Designing a minibinder for an archaeal protein

The target is a glutamate synthase alpha subunit C-terminal domain-containing protein from Archaea.

Target sequence: MAVEGRMGDFAGALMTGGTIVCFGEMGEGAGGGMERGTILAFKRPPLLPTFQYSCLYLPSFLPLLLRYLQREGLPVREEHLKGKYERYDGDLACSGKGEILVWREGTC

Starting binder: SSPRRARRRIGREAARLARKHGLSESEAREAVRLLLEARKSEGIVSEDFVREQIRYFDRNPIVDGLPPGDPSGSQASFMDEMVAMIQAVLN

Backbone model:
Amino acid sequence: MAVEGRMGDFAGALMTGGTIVCFGEMGEGAGGGMERGTILAFKRPPLLPTFQYSCLYLPSFLPLLLRYLQREGLPVREEHLKGKYERYDGDLACSGKGEILVWREGTC
Amino acid sequence: SSPRRARRRIGREAARLARKHGLSESEAREAVRLLLEARKSEGIVSEDFVREQIRYFDRNPIVDGLPPGDPSGSQASFMDEMVAMIQAVLN
């Protein structure tokens, strides 16, 4: 699922798998109750305290996925493809096996 | 090697990686479909791009810290290993 505009509250809540890509702002509670899955955010969402920062890296699957989305007409820029992403693991109240990836502007 | 043989090998290795990460075989099949479709959509550009991503992953799997001890069961980690495997099969 890829969204060009804003997502409301509780994006990806209770996810058990799959990927959400959001180019716009996200509301509160992103990933709440998430068991497994990926949320990719290009604008930093409000993060629940049960999501724990892990690292900053470029996940190797992202450039393939993002090039595909770019060809589908989504607003992917070159800095997204070469940038780095903050990884937050959660929801720790559940399994902790979900991740929210937040693009960090200005990294190459 | 033939495209059919490569596709079958990718399928087998994807199932193995899914089991390693605690994911279902249906999740493995979906990942294969997505990554191969993304690769086809990129055309030739994806060959150099995938090669660069494999090198990046090998050099810098974690840039600014360590993951919270979760190499298994994480979808993002599974997907990164899938990219590395697909590149290895297609070389």

All structures and binding effects here are computed rather than measured, and may be mistaken.

Do Leu35Phe, Glu37Phe and Asp80Ala do anything to predicted binding at all? Yes, they weaken it, so the starting design remains the incumbent, the best so far. The variant has no reliable placement. Alanine cannot make Asp80's side-chain hydrogen bonds to target Ser60 and Phe61, a plausible cost, though replacing Glu37 against target Tyr68 may also matter.

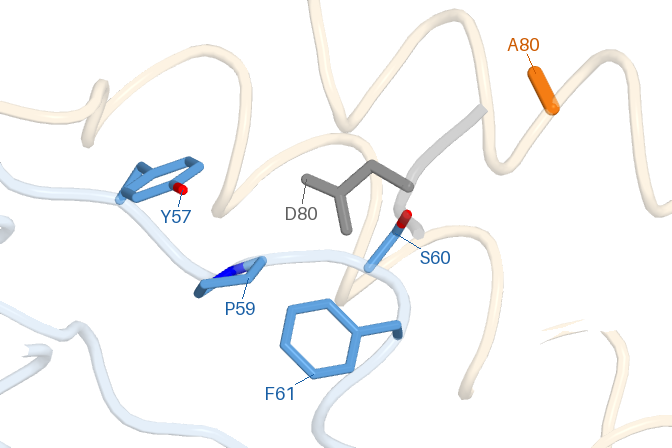
Asp80Ala overlaid on the earlier pose near target Pro59, Ser60 and Phe61, with the old side chain gray, the new orange and target residues blue. Here and below, any dashes link polar atoms that lie close in one sampled model; the text counts only contacts that most of the models share.

Do Leu66Lys and Val83Leu leave the target bound more firmly in the model? No, less firmly, and the pose is uncertain. Leu66 only grazes the target, whereas Val83 rests against target Phe61 and Leu64, where a longer leucine may fit poorly.

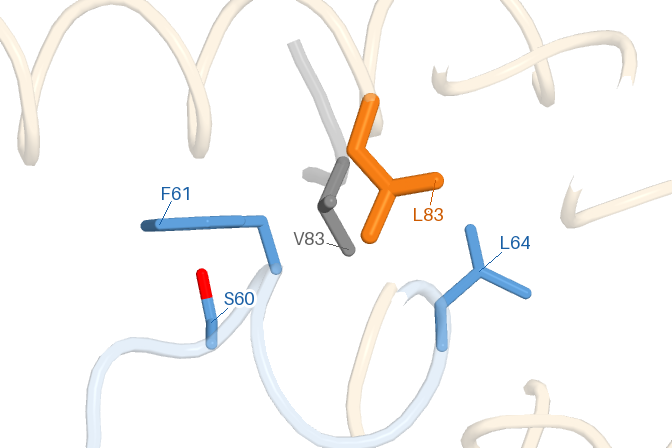
Val83Leu beside target Ser60, Phe61 and Leu64.

Would Arg39Leu, Val50Ala and Ala84Arg be a step backward? No, they are a large predicted step forward, and all carry over. Neither Arg39 nor Ala84 holds a lasting contact, but Leu39 meets target Leu64, and Arg84 hydrogen-bonds to target Ser60. Both pairings make chemical sense, one hydrophobic and one polar. However, position 50 leaves target Leu64, the binder shifts, and its Asp64 loses hydrogen bonds, so no single change can claim the gain.

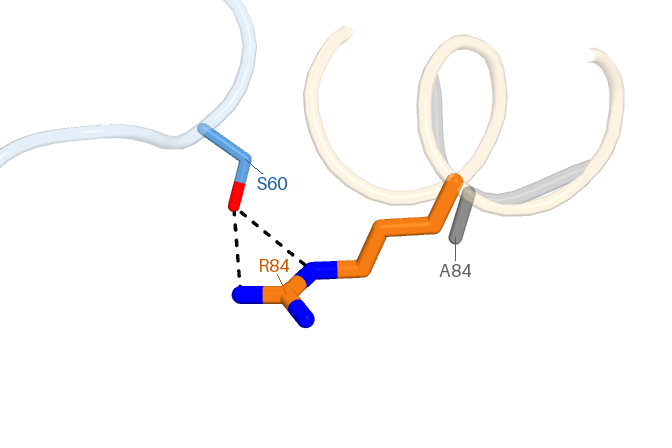
Ala84Arg beside target Ser60.

Do Ile54Glu and Gln75Asn make the new incumbent stickier in the model? Yes, stickier, and both stay. Position 54 has no lasting target contact either way. The shorter Asn75 keeps the hydrogen bonds to target Thr19 and Thr38 while giving up target Gly18. A compact amide may fit better, but the contacts do not clearly explain the gain.

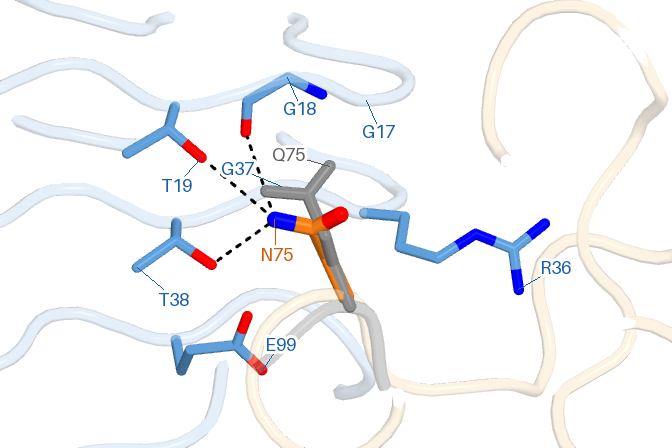
Gln75Asn among target Gly18, Thr19, Gly37 and Thr38.

True or false: Leu39Met, Ser41Tyr and Pro71Leu would boost predicted affinity. False; computed affinity goes down. Met39 still meets target Leu64, and position 71 remains peripheral. Tyr41 keeps serine's contacts with target Tyr68 and Arg71 and adds packing against the latter, leaving the loss unexplained.

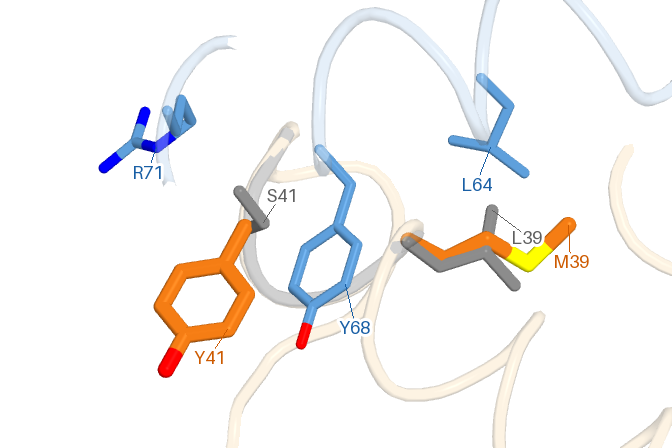
Ser41Tyr and Leu39Met beside target Leu64, Tyr68 and Arg71.

Should the combination of Glu27Ile, Ala38Ser and Ser74Ala be avoided? Yes, predicted binding drops sharply, and no dependable pose emerges. The new side chains cannot supply Glu27's salt bridge to target Arg36 or Ser74's hydrogen bonds to target Arg87 and Glu99. Position 38 also turns polar where alanine lies against target Leu64 and Tyr68. Any of these could contribute.

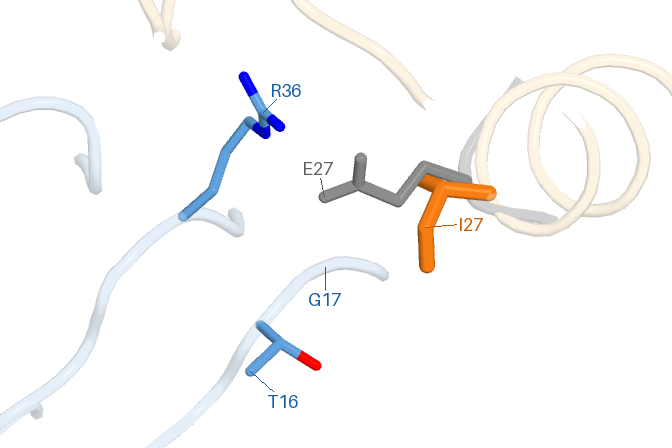
Glu27Ile overlaid on the earlier pose near target Thr16, Gly17 and Arg36.

Do Gly22Ser, Glu27Pro and Asn75Asp affect predicted binding at all? Yes, they weaken it greatly, leaving the pose unresolved. Proline removes the charge that pairs with target Arg36 and may distort the binder's second helix. Aspartate lacks the hydrogen-bond donor that Asn75 offers near target Thr19 and Thr38, while Ser22 might disturb the loop whose backbone bonds to target Arg36.

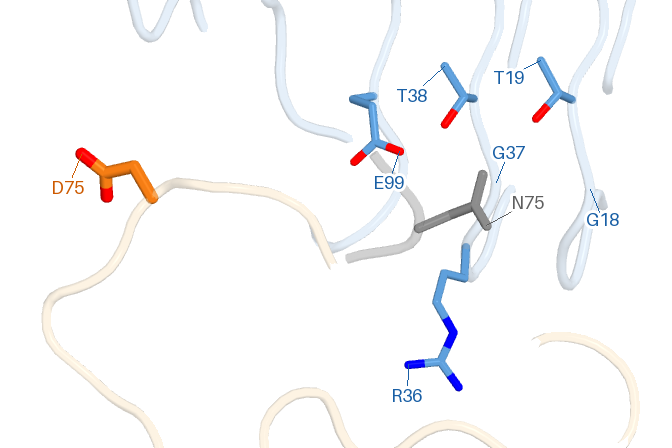
Asn75Asp overlaid on the earlier pose near target Thr19, Thr38 and Glu99.

Is the target predicted to be held more firmly with Glu27Tyr, Glu30Asp and Gly73Asn? No, much less firmly. Tyr27 and Asn73 both hydrogen-bond to target Arg36, but Glu27's salt bridge disappears, as does Asn75's bond to target Thr19. Asp30 loses only glancing contacts. The new bonds apparently fail to make up for the disruption.

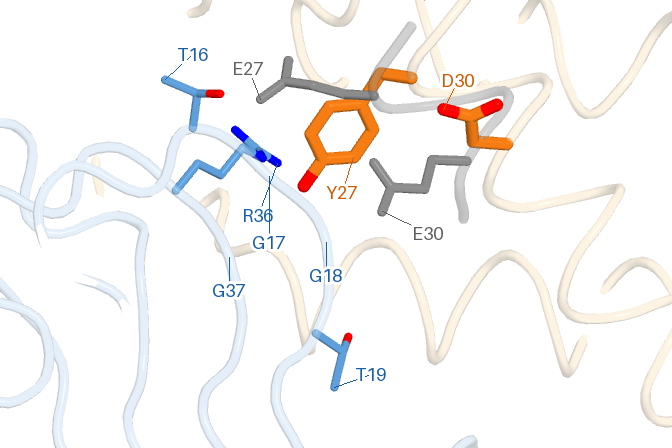
Glu27Tyr and Glu30Asp near target Gly17, Thr19 and Arg36.

Would Ser41Asp and Ile44Met set this binder back? Yes, predicted binding worsens. Asp41 stays against target Tyr68 and trades a backbone hydrogen bond to target Arg71 for a salt bridge, while position 44 still only brushes target Leu64. A new charge pair need not help, perhaps because drawing a charge out of water has a cost.

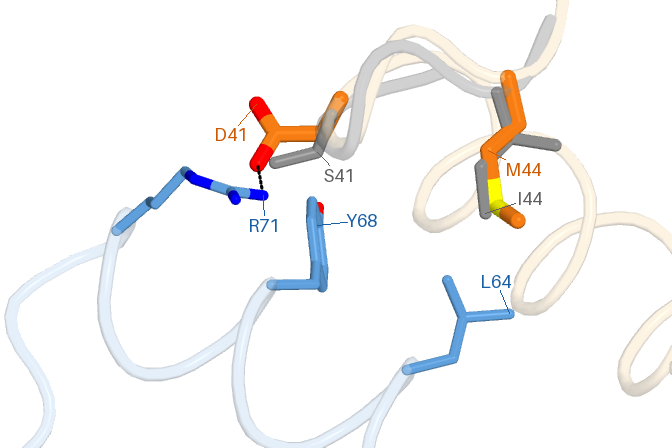
Ser41Asp and Ile44Met near target Leu64, Tyr68 and Arg71.

Are Ser41Lys and Ser74Ala expected to make the binder stickier? No, far less sticky in the model. Lys41 loses the backbone bond to target Arg71 and brings a like charge near it. Ala74 touches target Glu99 but lacks the hydroxyl that bonds to it and to target Arg87. Ser74Ala now appears in two heavy losses, though never alone.

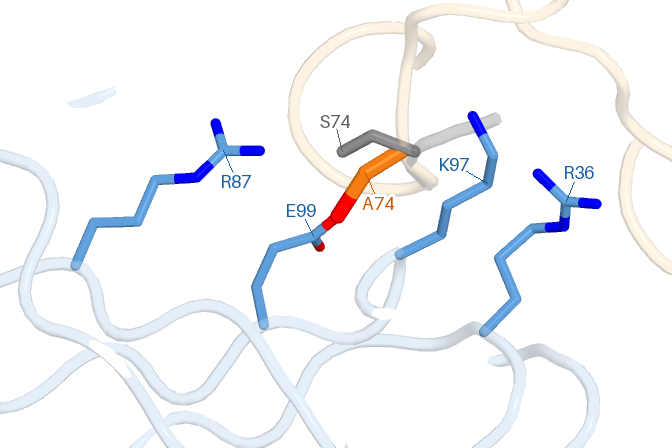
Ser74Ala near target Arg87, Lys97 and Glu99.

True or false: Glu37Arg and Gly73Glu would raise predicted affinity. False; computed affinity falls steeply. Position 37 still lies against target Tyr68, and position 73 keeps its backbone bond to target Arg36, so the contacts offer no explanation. The binder's loop may need glycine's flexibility, which would also fit the round containing Gly73Asn.

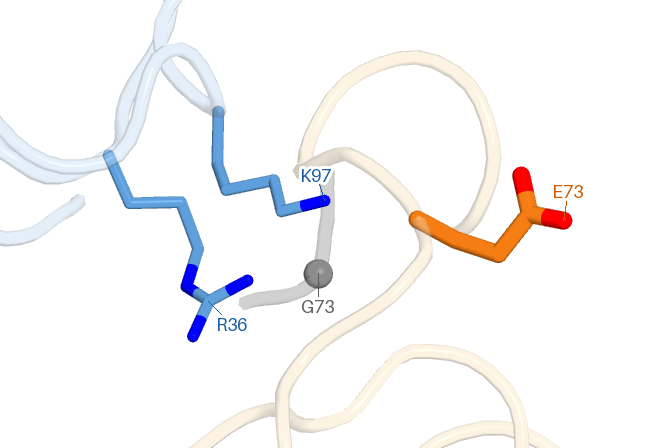
Gly73Glu near target Arg36 and Lys97.

Should Ala50Val and Ser72Pro be avoided? No, they boost predicted binding and give a new incumbent. The restored Val50 makes no lasting target contact, and Pro72, like serine, only skims target Lys97. Elsewhere, binder Asp70 gains a salt bridge to that lysine, and Glu27 settles against target Arg36. Proline may steady the loop, though valine could also help by supporting the fold.

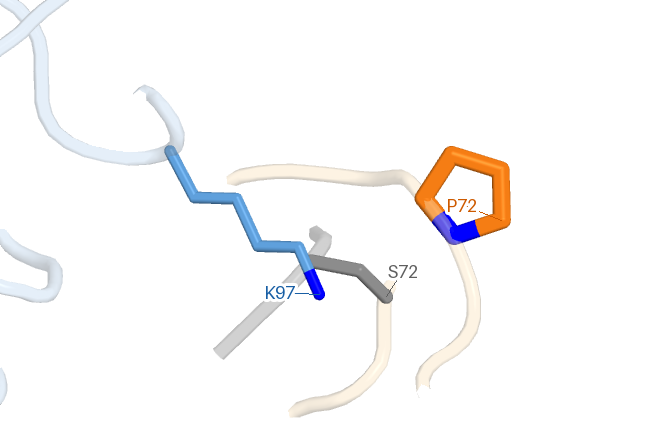
Ser72Pro near target Lys97, with the old binder overlaid on the new pose.

Do Asp70Thr and Ala76Ile make any difference to predicted binding? Yes, they weaken it severely. Thr70 loses the salt bridge to target Lys97. Ile76 reaches beyond alanine's partners, target Phe61 and Glu99, but the neighbouring Asn75 and Ser77 lose bonds to target Thr19 and Arg87, respectively. The extra bulk may pry them away.

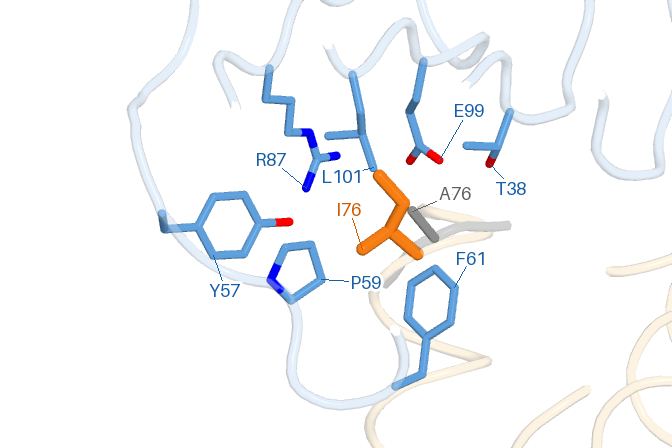
Ala76Ile among target Thr38, Phe61, Arg87 and Glu99.

Would Ser41Gly and Asn75Met give a firmer predicted grip than the incumbent's? No, a much looser one. Gly41 gives up packing against target Tyr68 and the hydrogen bond to target Arg71. Met75 only brushes target Thr19 and Thr38, where asparagine makes hydrogen bonds, suggesting that this site prefers a polar amide.

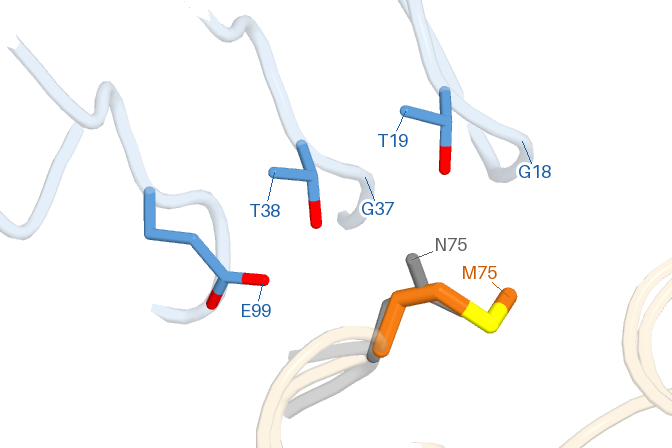
Asn75Met near target Thr19, Gly37 and Thr38.

Would Leu23Phe and Glu27Gln be a step backward? No, the prediction is more like standing still, and the incumbent stays. Phe23 lies against target Arg36, which leucine hardly reaches. Gln27 exchanges the salt bridge to that arginine for a hydrogen bond to the backbone of target Thr16. Gains and losses, here and elsewhere, may cancel.

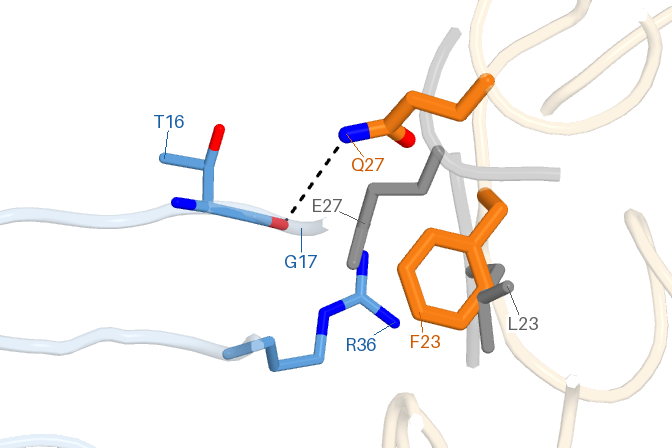
Glu27Gln and Leu23Phe near target Thr16, Gly17 and Arg36.

Do Leu34Trp, Ala38Leu and Ala76His make the modelled binder stickier? No, far less sticky. Trp34 and Leu38 add contact with target Phe61, but His76 loses alanine's packing there and its backbone bond to target Glu99. As with isoleucine, position 76 may lack room for a larger residue.

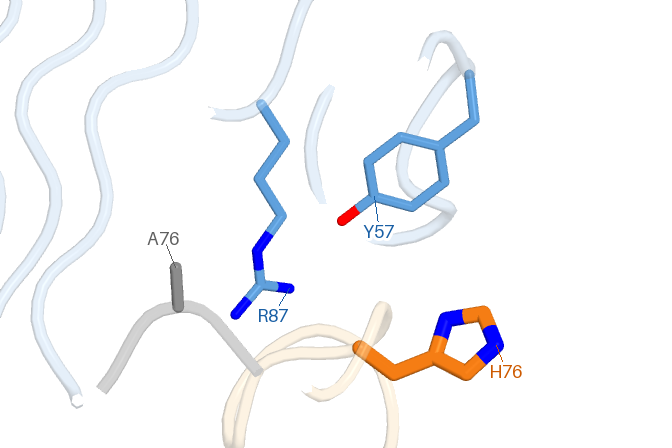
Ala76His near target Tyr57 and Arg87, with the old binder overlaid on the new pose.

True or false: Asp70Tyr and Ser74Tyr would improve predicted affinity. False; computed affinity plunges. Tyr70 forfeits the salt bridge to target Lys97. Tyr74 spreads across target Arg87, Asp89, Lys97 and Glu99 without serine's hydrogen bonds. Aromatic bulk seems a poor substitute for polar bonds on this charged patch.

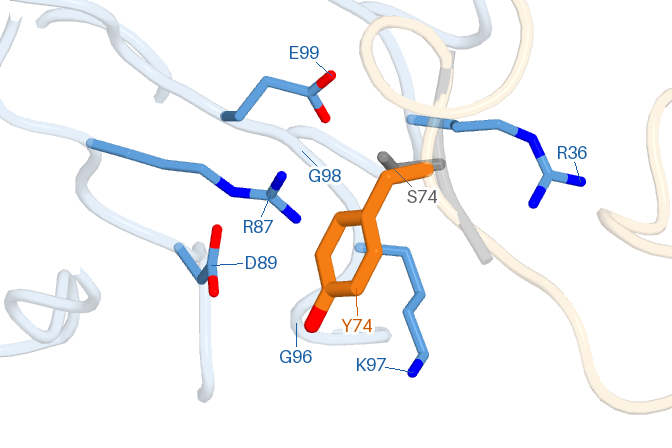
Ser74Tyr among target Arg87, Asp89, Lys97 and Glu99.

Should pairing Leu23Phe with Ser41Met be avoided? Yes, predicted binding drops. Phe23 again meets target Arg36. Met41 lies against target Tyr68 and Arg71 but loses serine's hydrogen bond, and binder Glu42 loses its salt bridge to target Arg67. Since Phe23 also appears in a neutral round, methionine is the likelier cause, though neither is tested alone.

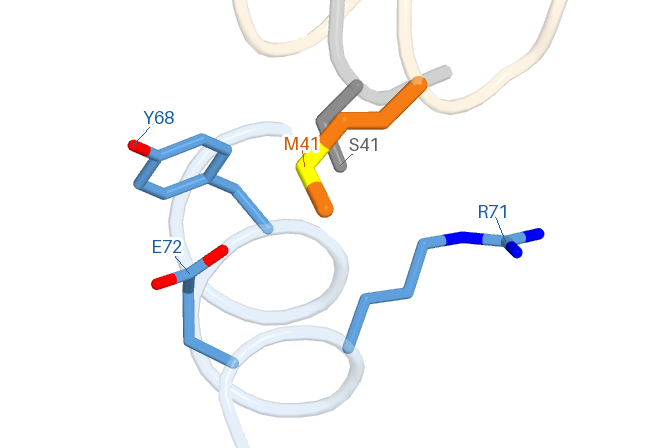
Ser41Met near target Tyr68, Arg71 and Glu72.

The best design carries Arg39Leu, Ile54Glu, Ser72Pro, Gln75Asn and Ala84Arg, and is predicted to bind far better than the start.

Final binder: SSPRRARRRIGREAARLARKHGLSESEAREAVRLLLEALKSEGIVSEDFVREQERYFDRNPIVDGLPPGDPPGSNASFMDEMVRMIQAVLN

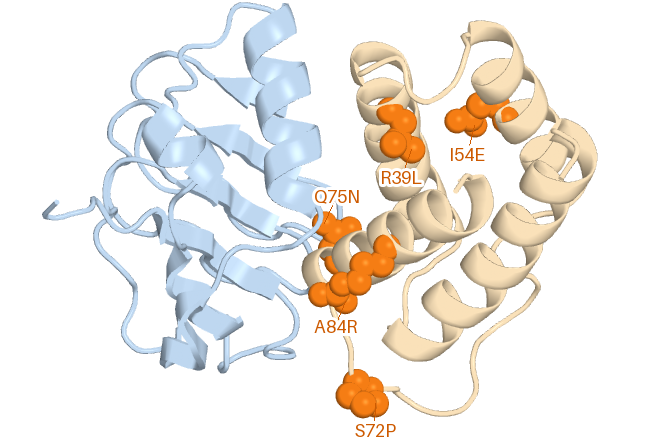
The final complex, with the target pale blue, the binder pale orange and side chains that differ from the start as orange spheres.

The predictions favor compact residues where the binder's loop enters its fourth helix: Gly73, a hydroxyl at 74 for target Arg87 and Glu99, a short amide at 75 for target Thr19 and Thr38, and alanine at 76. They favor hydrophobic contact from binder Ala38, Leu39, Met79 and Val83 across target Phe61, Leu64 and Tyr68. Polar partners complete the interface, with Ser41 meeting target Arg71, Asp70 meeting target Lys97, and Asp80 and Arg84 meeting target Ser60. Binder Glu27 pairs with target Arg36, although glutamine is tolerated alongside Phe23.

Because every round combines changes, these individual preferences are inferences. On balance, the predictions favor avoiding bulk at binder positions 73, 74 and 76, leaving Ser41 alone, and keeping existing hydrogen bonds rather than trading them for more packing.